Minibinder mutations against urease accessory protein UreE

Target, UreE from Pseudomonadota (possibly a single domain): MQRIIEILPAGSWPEAAATEIFAADYEGRHRRRLVIDLQSGEKVLLDLEHARLLHAGDGLKLEDGRIILVRSLPEELMEVTAGNSLHLLRLAWHIGNRHLPAAIEEHRILIRHDHVIADMIHGLGGHVHMVMAAFDPESGAYAGRVGVHQHDNGHAHHSHN

Starting minibinder, 84 residues: QYTRRELFYIARELYNKGKRKMVQSRERAAEAEAVAARSSGEEGEEEVERLLKEAADLRRRANSVFKLAEEFAERLQREIEEEQ

This is the structural model for those sequences.
């Protein structure tokens, strides 16, 4: 099985050099170990020391020099908005305090669907709408380490890394 | 912004995701039928109702995913026609 030996950061390499595409949602791109099925039916292995998020635009370089382009598959997200920019900033602080992956934009915050978090946002006077969009969240210091933990609900867990 | 190869891969993966959600919906409906056959009373009826509601939600979400997959497939077709 061919192995992925290098991850080329988005923007650091020409995407036209890619010969294969890996399209997945956030959960499928936040992995330590992954077998990717190429268009030919060939299977290739990604095996990282630690779990990390593969960003849209990253290149996964194989031993034989081929490069797989990563793309974010649109998924169900919650679009968080507020009546004014200060309120949106306060909502962002609450979301960040729970260590939730979030895409921060000038007039909205995108987070993965979570009914409990939707209730919290409504209770803080924010608005939640369901949208289908590609999700490429802000990287936090510990987001990759916690991302393999199924019950990450904002509880602080001591990482051994 | 997307290349034609990207549109193809994204459309295909969205169709596969929609198909998986439809399988999950049918599994929930089958489970509801099994519960109805082996249980009676208020607890059984509540579980059947919950399972059927989950099945309907999964089907609705699958249909939304299929619609998005069709949008990507239509973008791909337009890209092909523009080069002809």
């Amino acid at each position: 099985m061919q192995r992925i030996i290098e991850i080329l950061p988005a923007g650091s390499w020409p995407e036209a050099a890619a010969t294969e595409i890996f399209a997945a949602d956030y959960e499928g791109r936040h992995r330590r170990r992954l077998v990717i099925d190429l268009q030919s039916g060939e299977k290739v292995l990604l095996d990282l020391e630690h779990a990390r998020l593969l960003h849209a635009g990253d290149g996964l370089k194989l031993e034989d020099g081929r490069i797989i382009l990563v793309r974010s598959l649109p998924e169900e997200l919650m679009e968080v908005t507020a009546g004014n920019s200060l309120h949106l900033l306060r909502l962002a602080w609450h979301i960040g305090n729970r260590h939730l992956p979030a895409a921060i934009e000038e007039h909205r915050i995108l987070i993965r669907h979570d009914h409990v978090i939707a209730d919290m946002i409504h209770g803080l006077g924010g608005h939640v709408h369901m949208v289908m969009a590609a999700f490429d969240p802000e990287s936090g210091a510990y987001a990759g380490r916690v991302g393999v933990h199924q019950h990450d609900n904002g509880h602080a867990h001591h990482s051994h890394n | 912004q997307y290349t034609r190869r990207e549109l193809f891969y994204i459309a295909r993966e969205l169709y596969n995701k929609g198909k998986r959600k439809m399988v999950q919906s049918r599994e929930r409906a089958a489970e509801a039928e099994a519960v109805a056959a082996r249980s009676s009373g208020e607890e059984g009826e509540e579980e059947v109702e919950r399972l059927l509601k989950e099945a309907a939600d999964l089907r609705r979400r699958a249909n939304s995913v299929f619609k998005l997959a069709e949008e990507f497939a239509e973008r791909l077709q337009r890209e092909i026609e523009e080069e002809q």

The site consists mostly of target strands and loops, with nonpolar I21, L73, P74 and M132 alongside charged D25, R71 and E76. The binder's first helix lies against target I21 and L73 and forms salt bridges with target R71 and D25. Its second helix meets target P74, E76 and M132.

All structures and outcomes here are computed predictions, and none has been checked by experiment. Every mutation is in the binder, and each mutant is compared with the baseline, the best design up to that point.

1. Q: I'm tempted to drop the mutant with R to Y at position 5 and R to K at position 61. Would that mean missing a better binder? A: No, drop it; predicted binding declines. In the first helix, Y5 rests on target I21 but lacks the hydrogen bond from R5 to the backbone of target T19. In the second, K61 gives up the packing and salt bridge of R61 with target E76. Binder Y9 also shifts its packing from target Q39 to A23 and hydrogen-bonds to the backbone of target I21. Either mutation could be responsible.

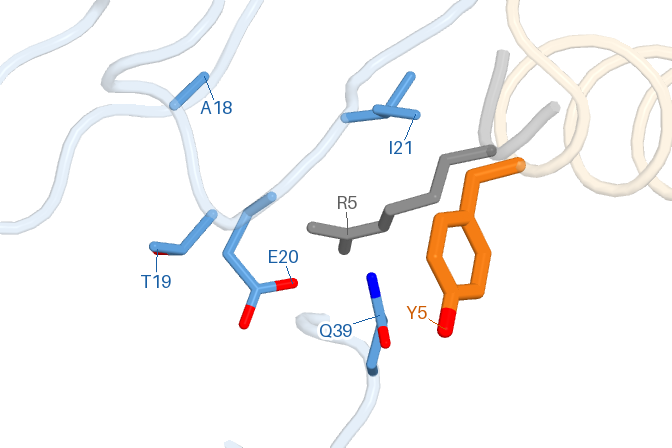
R to Y at position 5, with the old side chain in gray, the new one in orange, and target residues including T19, I21 and Q39 in blue. In every panel, a dashed line is a polar contact in that particular model; the discussion ignores those that don't recur across predictions.

2. Q: What's L to T at position 68 likely to do to binding? A: It is predicted to enhance it. This second-helix residue sits against target P74 and M132 both before and after. Elsewhere, binder Y2 now meets target R71, and binder L14 reaches target P74, so the smaller threonine may let the binder settle more closely. T68 joins the baseline.

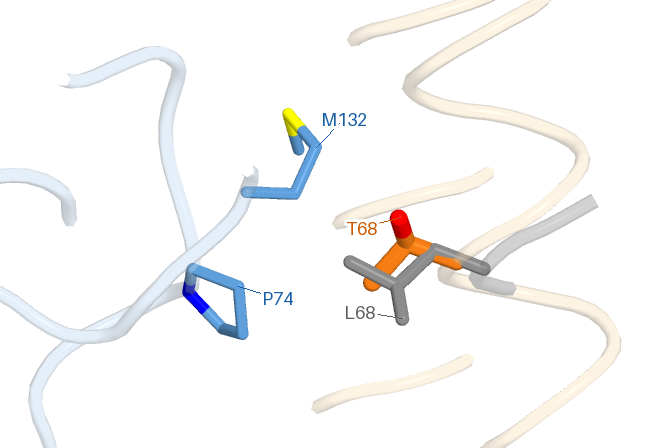
L to T at position 68, beside target P74 and M132.

3. Q: Could you help me understand how E to W at position 6 and Y to L at position 9 affect recognition of the target? A: Predicted recognition suffers badly. In the baseline's first helix, E6 forms a salt bridge with target R71, Y9 lies against target Q39, and both touch target I21. The mutant cannot be placed reliably on the target. Trading a charge pair for a bulky ring is a plausible cause, but the two mutations are not separated.

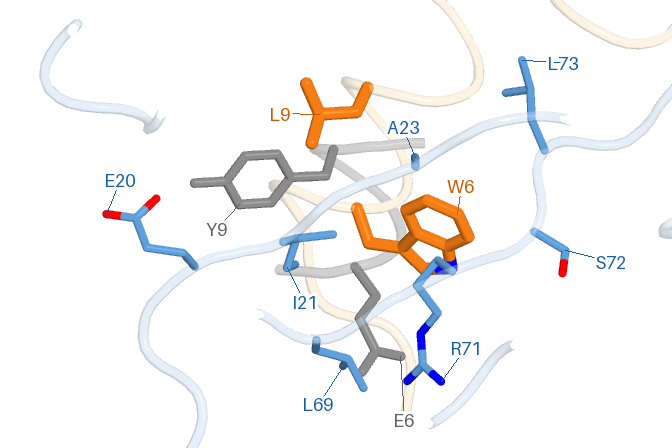
E to W at position 6 and Y to L at position 9, near target I21, R71 and L73.

4. Q: Is binding lower or higher after S to R at position 64? A: Neither; it is predicted to be essentially the same. In the second helix, S64 only grazes target M132, whereas R64 lies against it and forms a salt bridge with target E76. The cost of ordering and desolvating a long, charged side chain may offset these contacts. The baseline keeps serine.

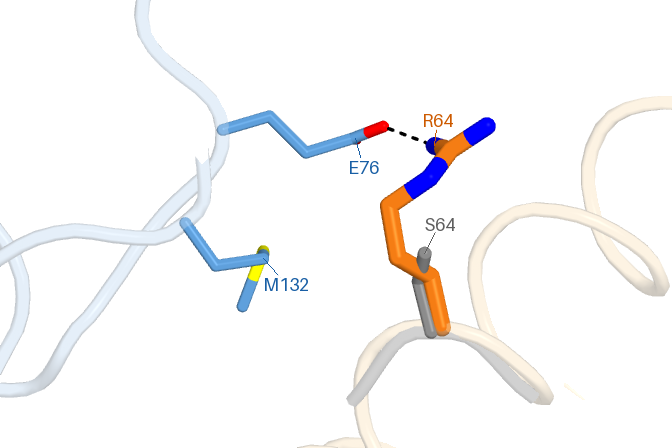
S to R at position 64, beside target E76 and M132.

5. Q: True or false: with E to W at position 13, the binder no longer binds as well as the baseline. A: True; it is predicted to bind far less well. E13, in the first helix, rests against target L73, while the mutant has no dependable bound arrangement. A nonpolar neighbour might seem to invite tryptophan, but its rigid ring may not fit where flexible glutamate does.

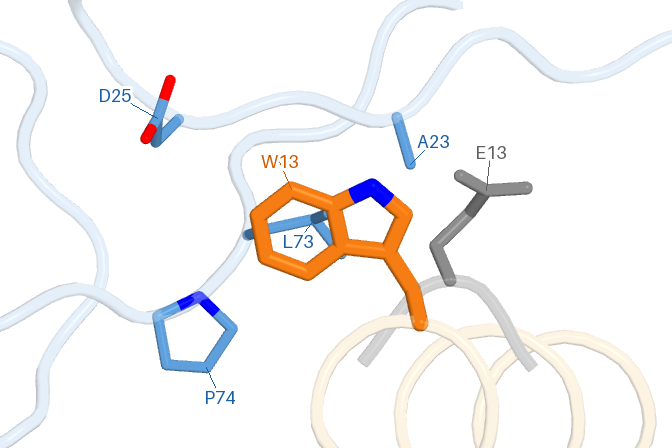
E to W at position 13, near target A23, D25, L73 and P74.

6. Q: Does S to G at position 39 reduce affinity for the target? A: No, predicted affinity stays about as it is. This position lies in a binder loop, and neither residue makes lasting contact with the target, which probably explains the indifference. The baseline is unchanged.

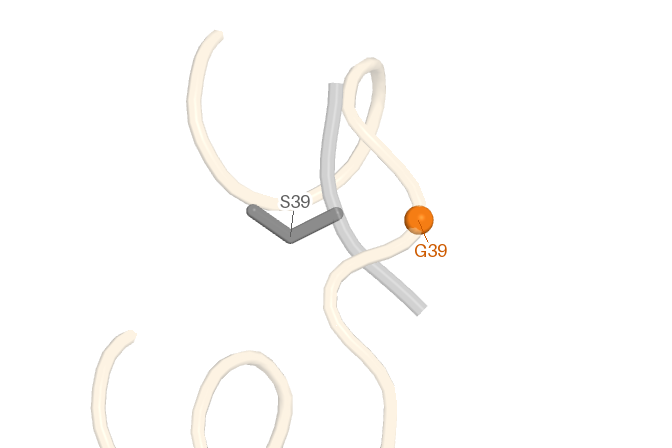
S to G at position 39, with the old binder overlaid on the new pose and no target residue near enough to draw.

7. Q: I'm tempted to drop F to V at position 72 from the panel. Would I miss a better binder? A: No, drop it; modelled binding declines. F72, in the second helix, lies against target P74, and valine loses that contact. Aromatic rings stack well on proline, and valine is probably too short to reach.

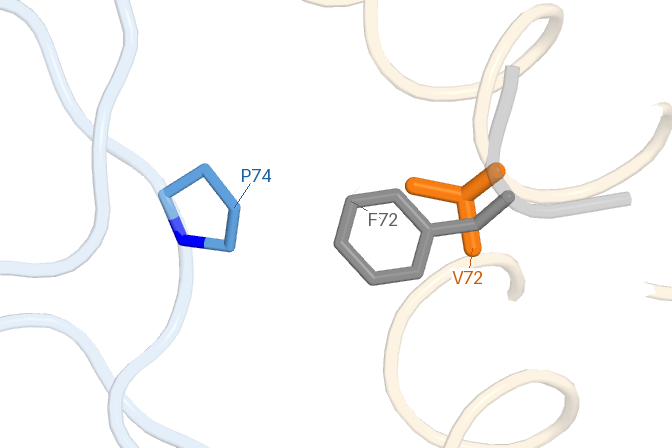
F to V at position 72, beside target P74.

8. Q: What's F to H at position 72 likely to do to binding? A: It is expected to diminish it. Histidine keeps a ring but only brushes target P74. Together with the valine result, this suggests that the contact needs a broad nonpolar face like that of phenylalanine. F72 stays.

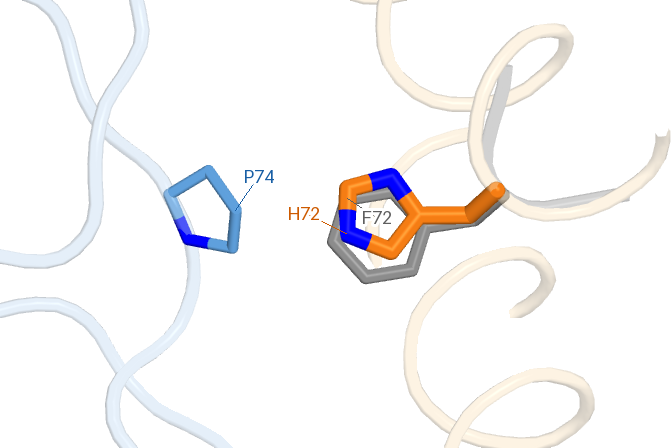
F to H at position 72, beside target P74.

9. Q: I wonder how L to F at position 14 and R to K at position 61 affect recognition. A: Predicted recognition suffers greatly. In the baseline, first-helix L14 nestles against target L73 and P74, and binder R61 pairs with target E76. No trustworthy placement emerges for the mutant. Phenylalanine may crowd the target loop, and lysine may lose the salt bridge as it does in mutant 1, but neither mutation is tried alone.

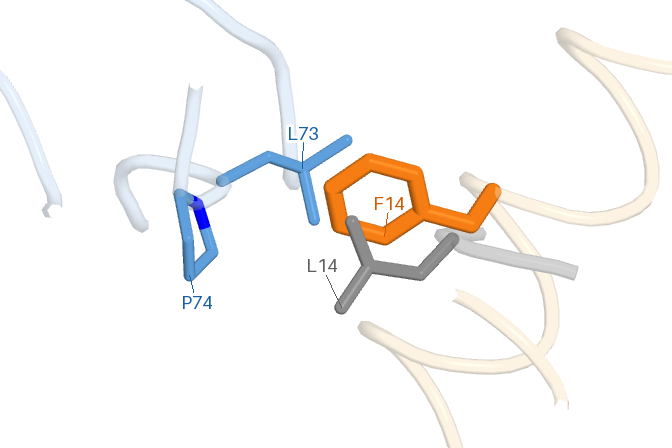
L to F at position 14, beside target L73 and P74.

10. Q: Is binding lower or higher after Y to R at position 2? A: Much lower, by prediction. Y2, in a loop at the start of the binder, lies against target R71, and with arginine the binder's position becomes uncertain. An aromatic ring is a good partner for arginine, whereas a second positive charge may be repelled.

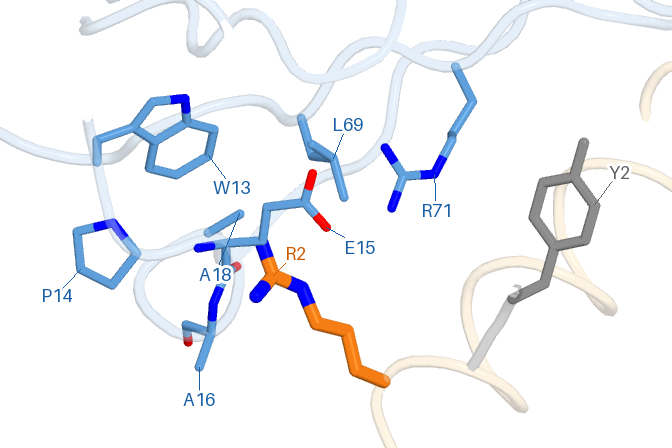
Y to R at position 2, overlaid on the baseline pose, near target E15, L69 and R71.

11. Q: True or false: with R to K at position 5, the binder no longer binds as well as the baseline. A: False; it is predicted to bind about as well. Lysine keeps the hydrogen bond to the backbone of target T19 and the contact with target I21, and adds a hydrogen bond to target Q39. Either long hydrogen-bond donor seems to serve, and the baseline retains R5.

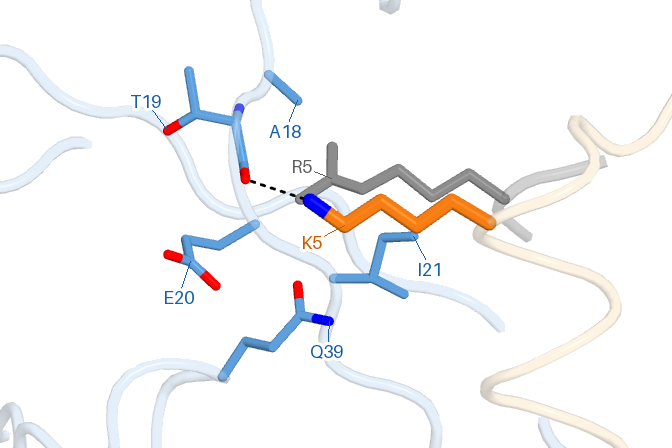
R to K at position 5, near target T19, I21 and Q39.

12. Q: Do F to M at position 8 and K to H at position 17 reduce affinity? A: No, computed affinity is largely unchanged. Both positions are in the first helix. M8 loses the faint contact of F8 with target Q39, and H17 only skims target D25, where K17 forms a salt bridge. Binder R60 gains a salt bridge with target E76, which may compensate. Neither mutation is carried forward.

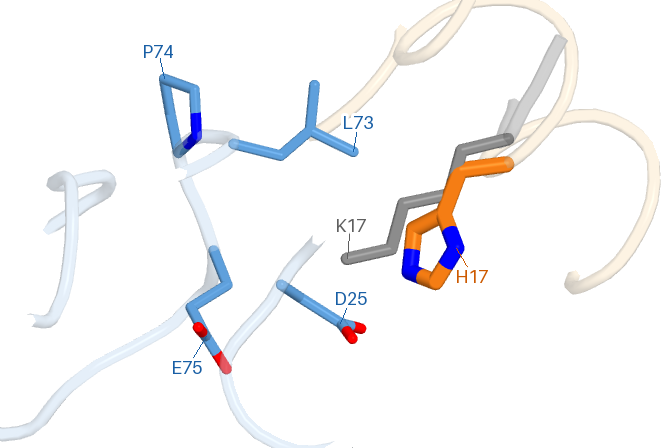
K to H at position 17, near target D25, L73 and P74.

13. Q: If I drop E to P at position 6 from the panel, would I miss a better binder? A: No, drop it; predicted binding declines sharply. Binder E6 touches target I21 and pairs with target R71, despite the like charge of target E15 nearby. The mutant finds no convincing position on the target. Proline removes the charge and may also distort the first helix. Both mutants that replace E6 fare very poorly, which suggests that its salt bridge matters.

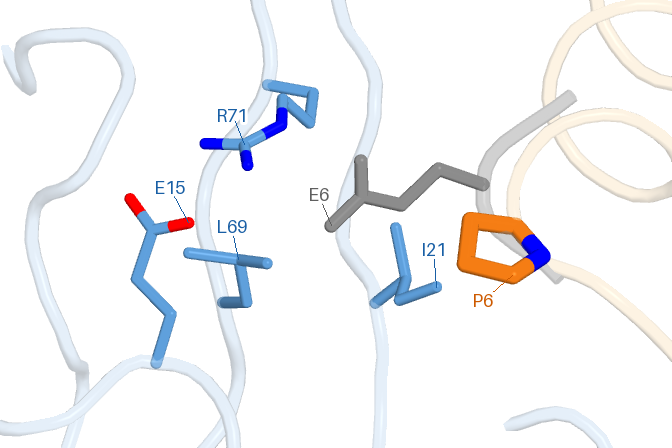
E to P at position 6, overlaid on the baseline pose, near target E15, I21 and R71.

14. Q: What are S to R at position 64 and V to F at position 65 likely to do to binding? A: They are predicted to enhance it. The old second-helix residues scarcely reach target M132. Both new ones lie against it, while R64 forms a salt bridge with target E76 and F65 presses on that same glutamate. Binder K17 also gains contact with target L73. Since R64 alone makes little difference in mutant 4, the gain seems to need F65, whose ring may fill spare room, with or without help from R64. Both join the baseline.

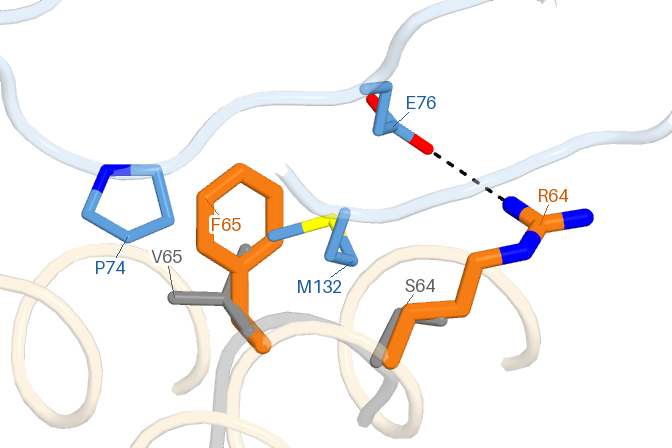
S to R at position 64 and V to F at position 65, beside target P74, E76 and M132.

15. Q: Could you help me understand the effect of Y to V at position 9 on recognition? A: Predicted recognition improves. Tyrosine touches target I21 and Q39, while valine keeps only the contact with I21. The contacts alone do not explain the gain, though a compact nonpolar group may sit more easily against this target strand. Leucine here, in mutant 3, comes with a second mutation and so cannot test that idea. V9 joins the baseline.

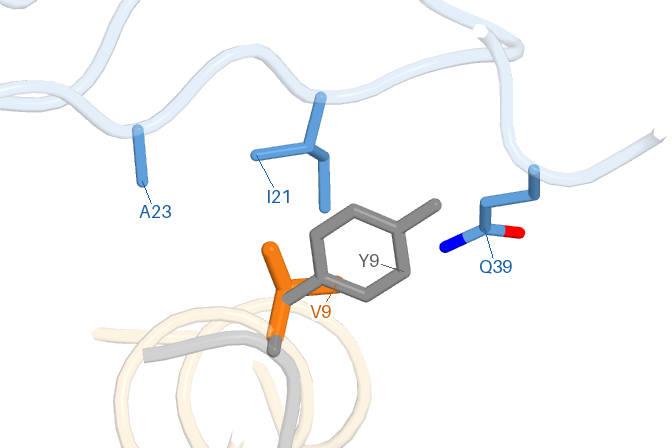
Y to V at position 9, near target I21, A23 and Q39.

16. Q: On this baseline, is binding lower or higher after R to K at position 5? A: Neither; the prediction is essentially the same. Lysine loses arginine's packing against target T19 but keeps the hydrogen bond to its backbone and the contact with target I21. As in mutant 11, those shared interactions appear sufficient. R5 stays.

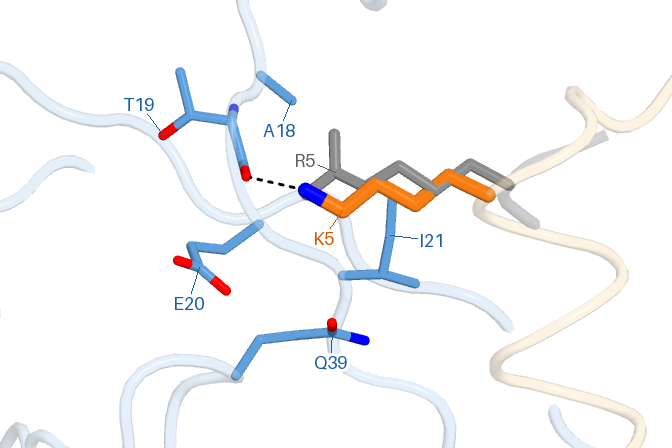
R to K at position 5, beside target T19, E20 and I21.

The best design overall carries Y to V at position 9, S to R at position 64, V to F at position 65 and L to T at position 68. It is predicted to bind far better than the start, and its interface is modelled with confidence.

Final sequence: QYTRRELFVIARELYNKGKRKMVQSRERAAEAEAVAARSSGEEGEEEVERLLKEAADLRRRANRFFKTAEEFAERLQREIEEEQ

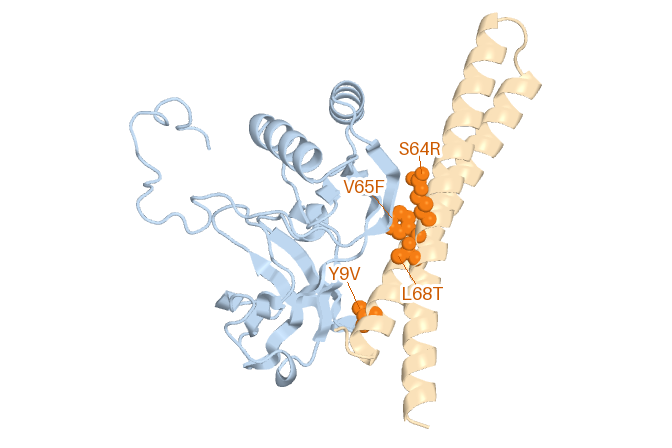
The whole final complex, with the target in pale blue, the binder in pale orange and the side chains that differ from the start as orange spheres.

What does this target want from a binder? Around target R71, the predictions favor an aromatic residue at binder position 2 and glutamate at 6. Near target T19 and I21, they favor arginine or lysine at binder position 5 and compact valine at 9. Binder I10, E13, L14 and K17 cover target L73, although the salt bridge from K17 to target D25 may be replaceable. Across target P74, E76 and M132, they favor phenylalanine at binder positions 65 and 72, with small threonine at 68. Binder R61 and R64 both pair with target E76, though R64 brings no predicted gain alone.

The predictions argue against arginine at binder position 2, proline at 6, tryptophan at 13, and valine or histidine at 72. Binder Y5, W6, L9, F14 and K61 also call for caution, but each appears only in a double mutant, so its own effect remains unresolved.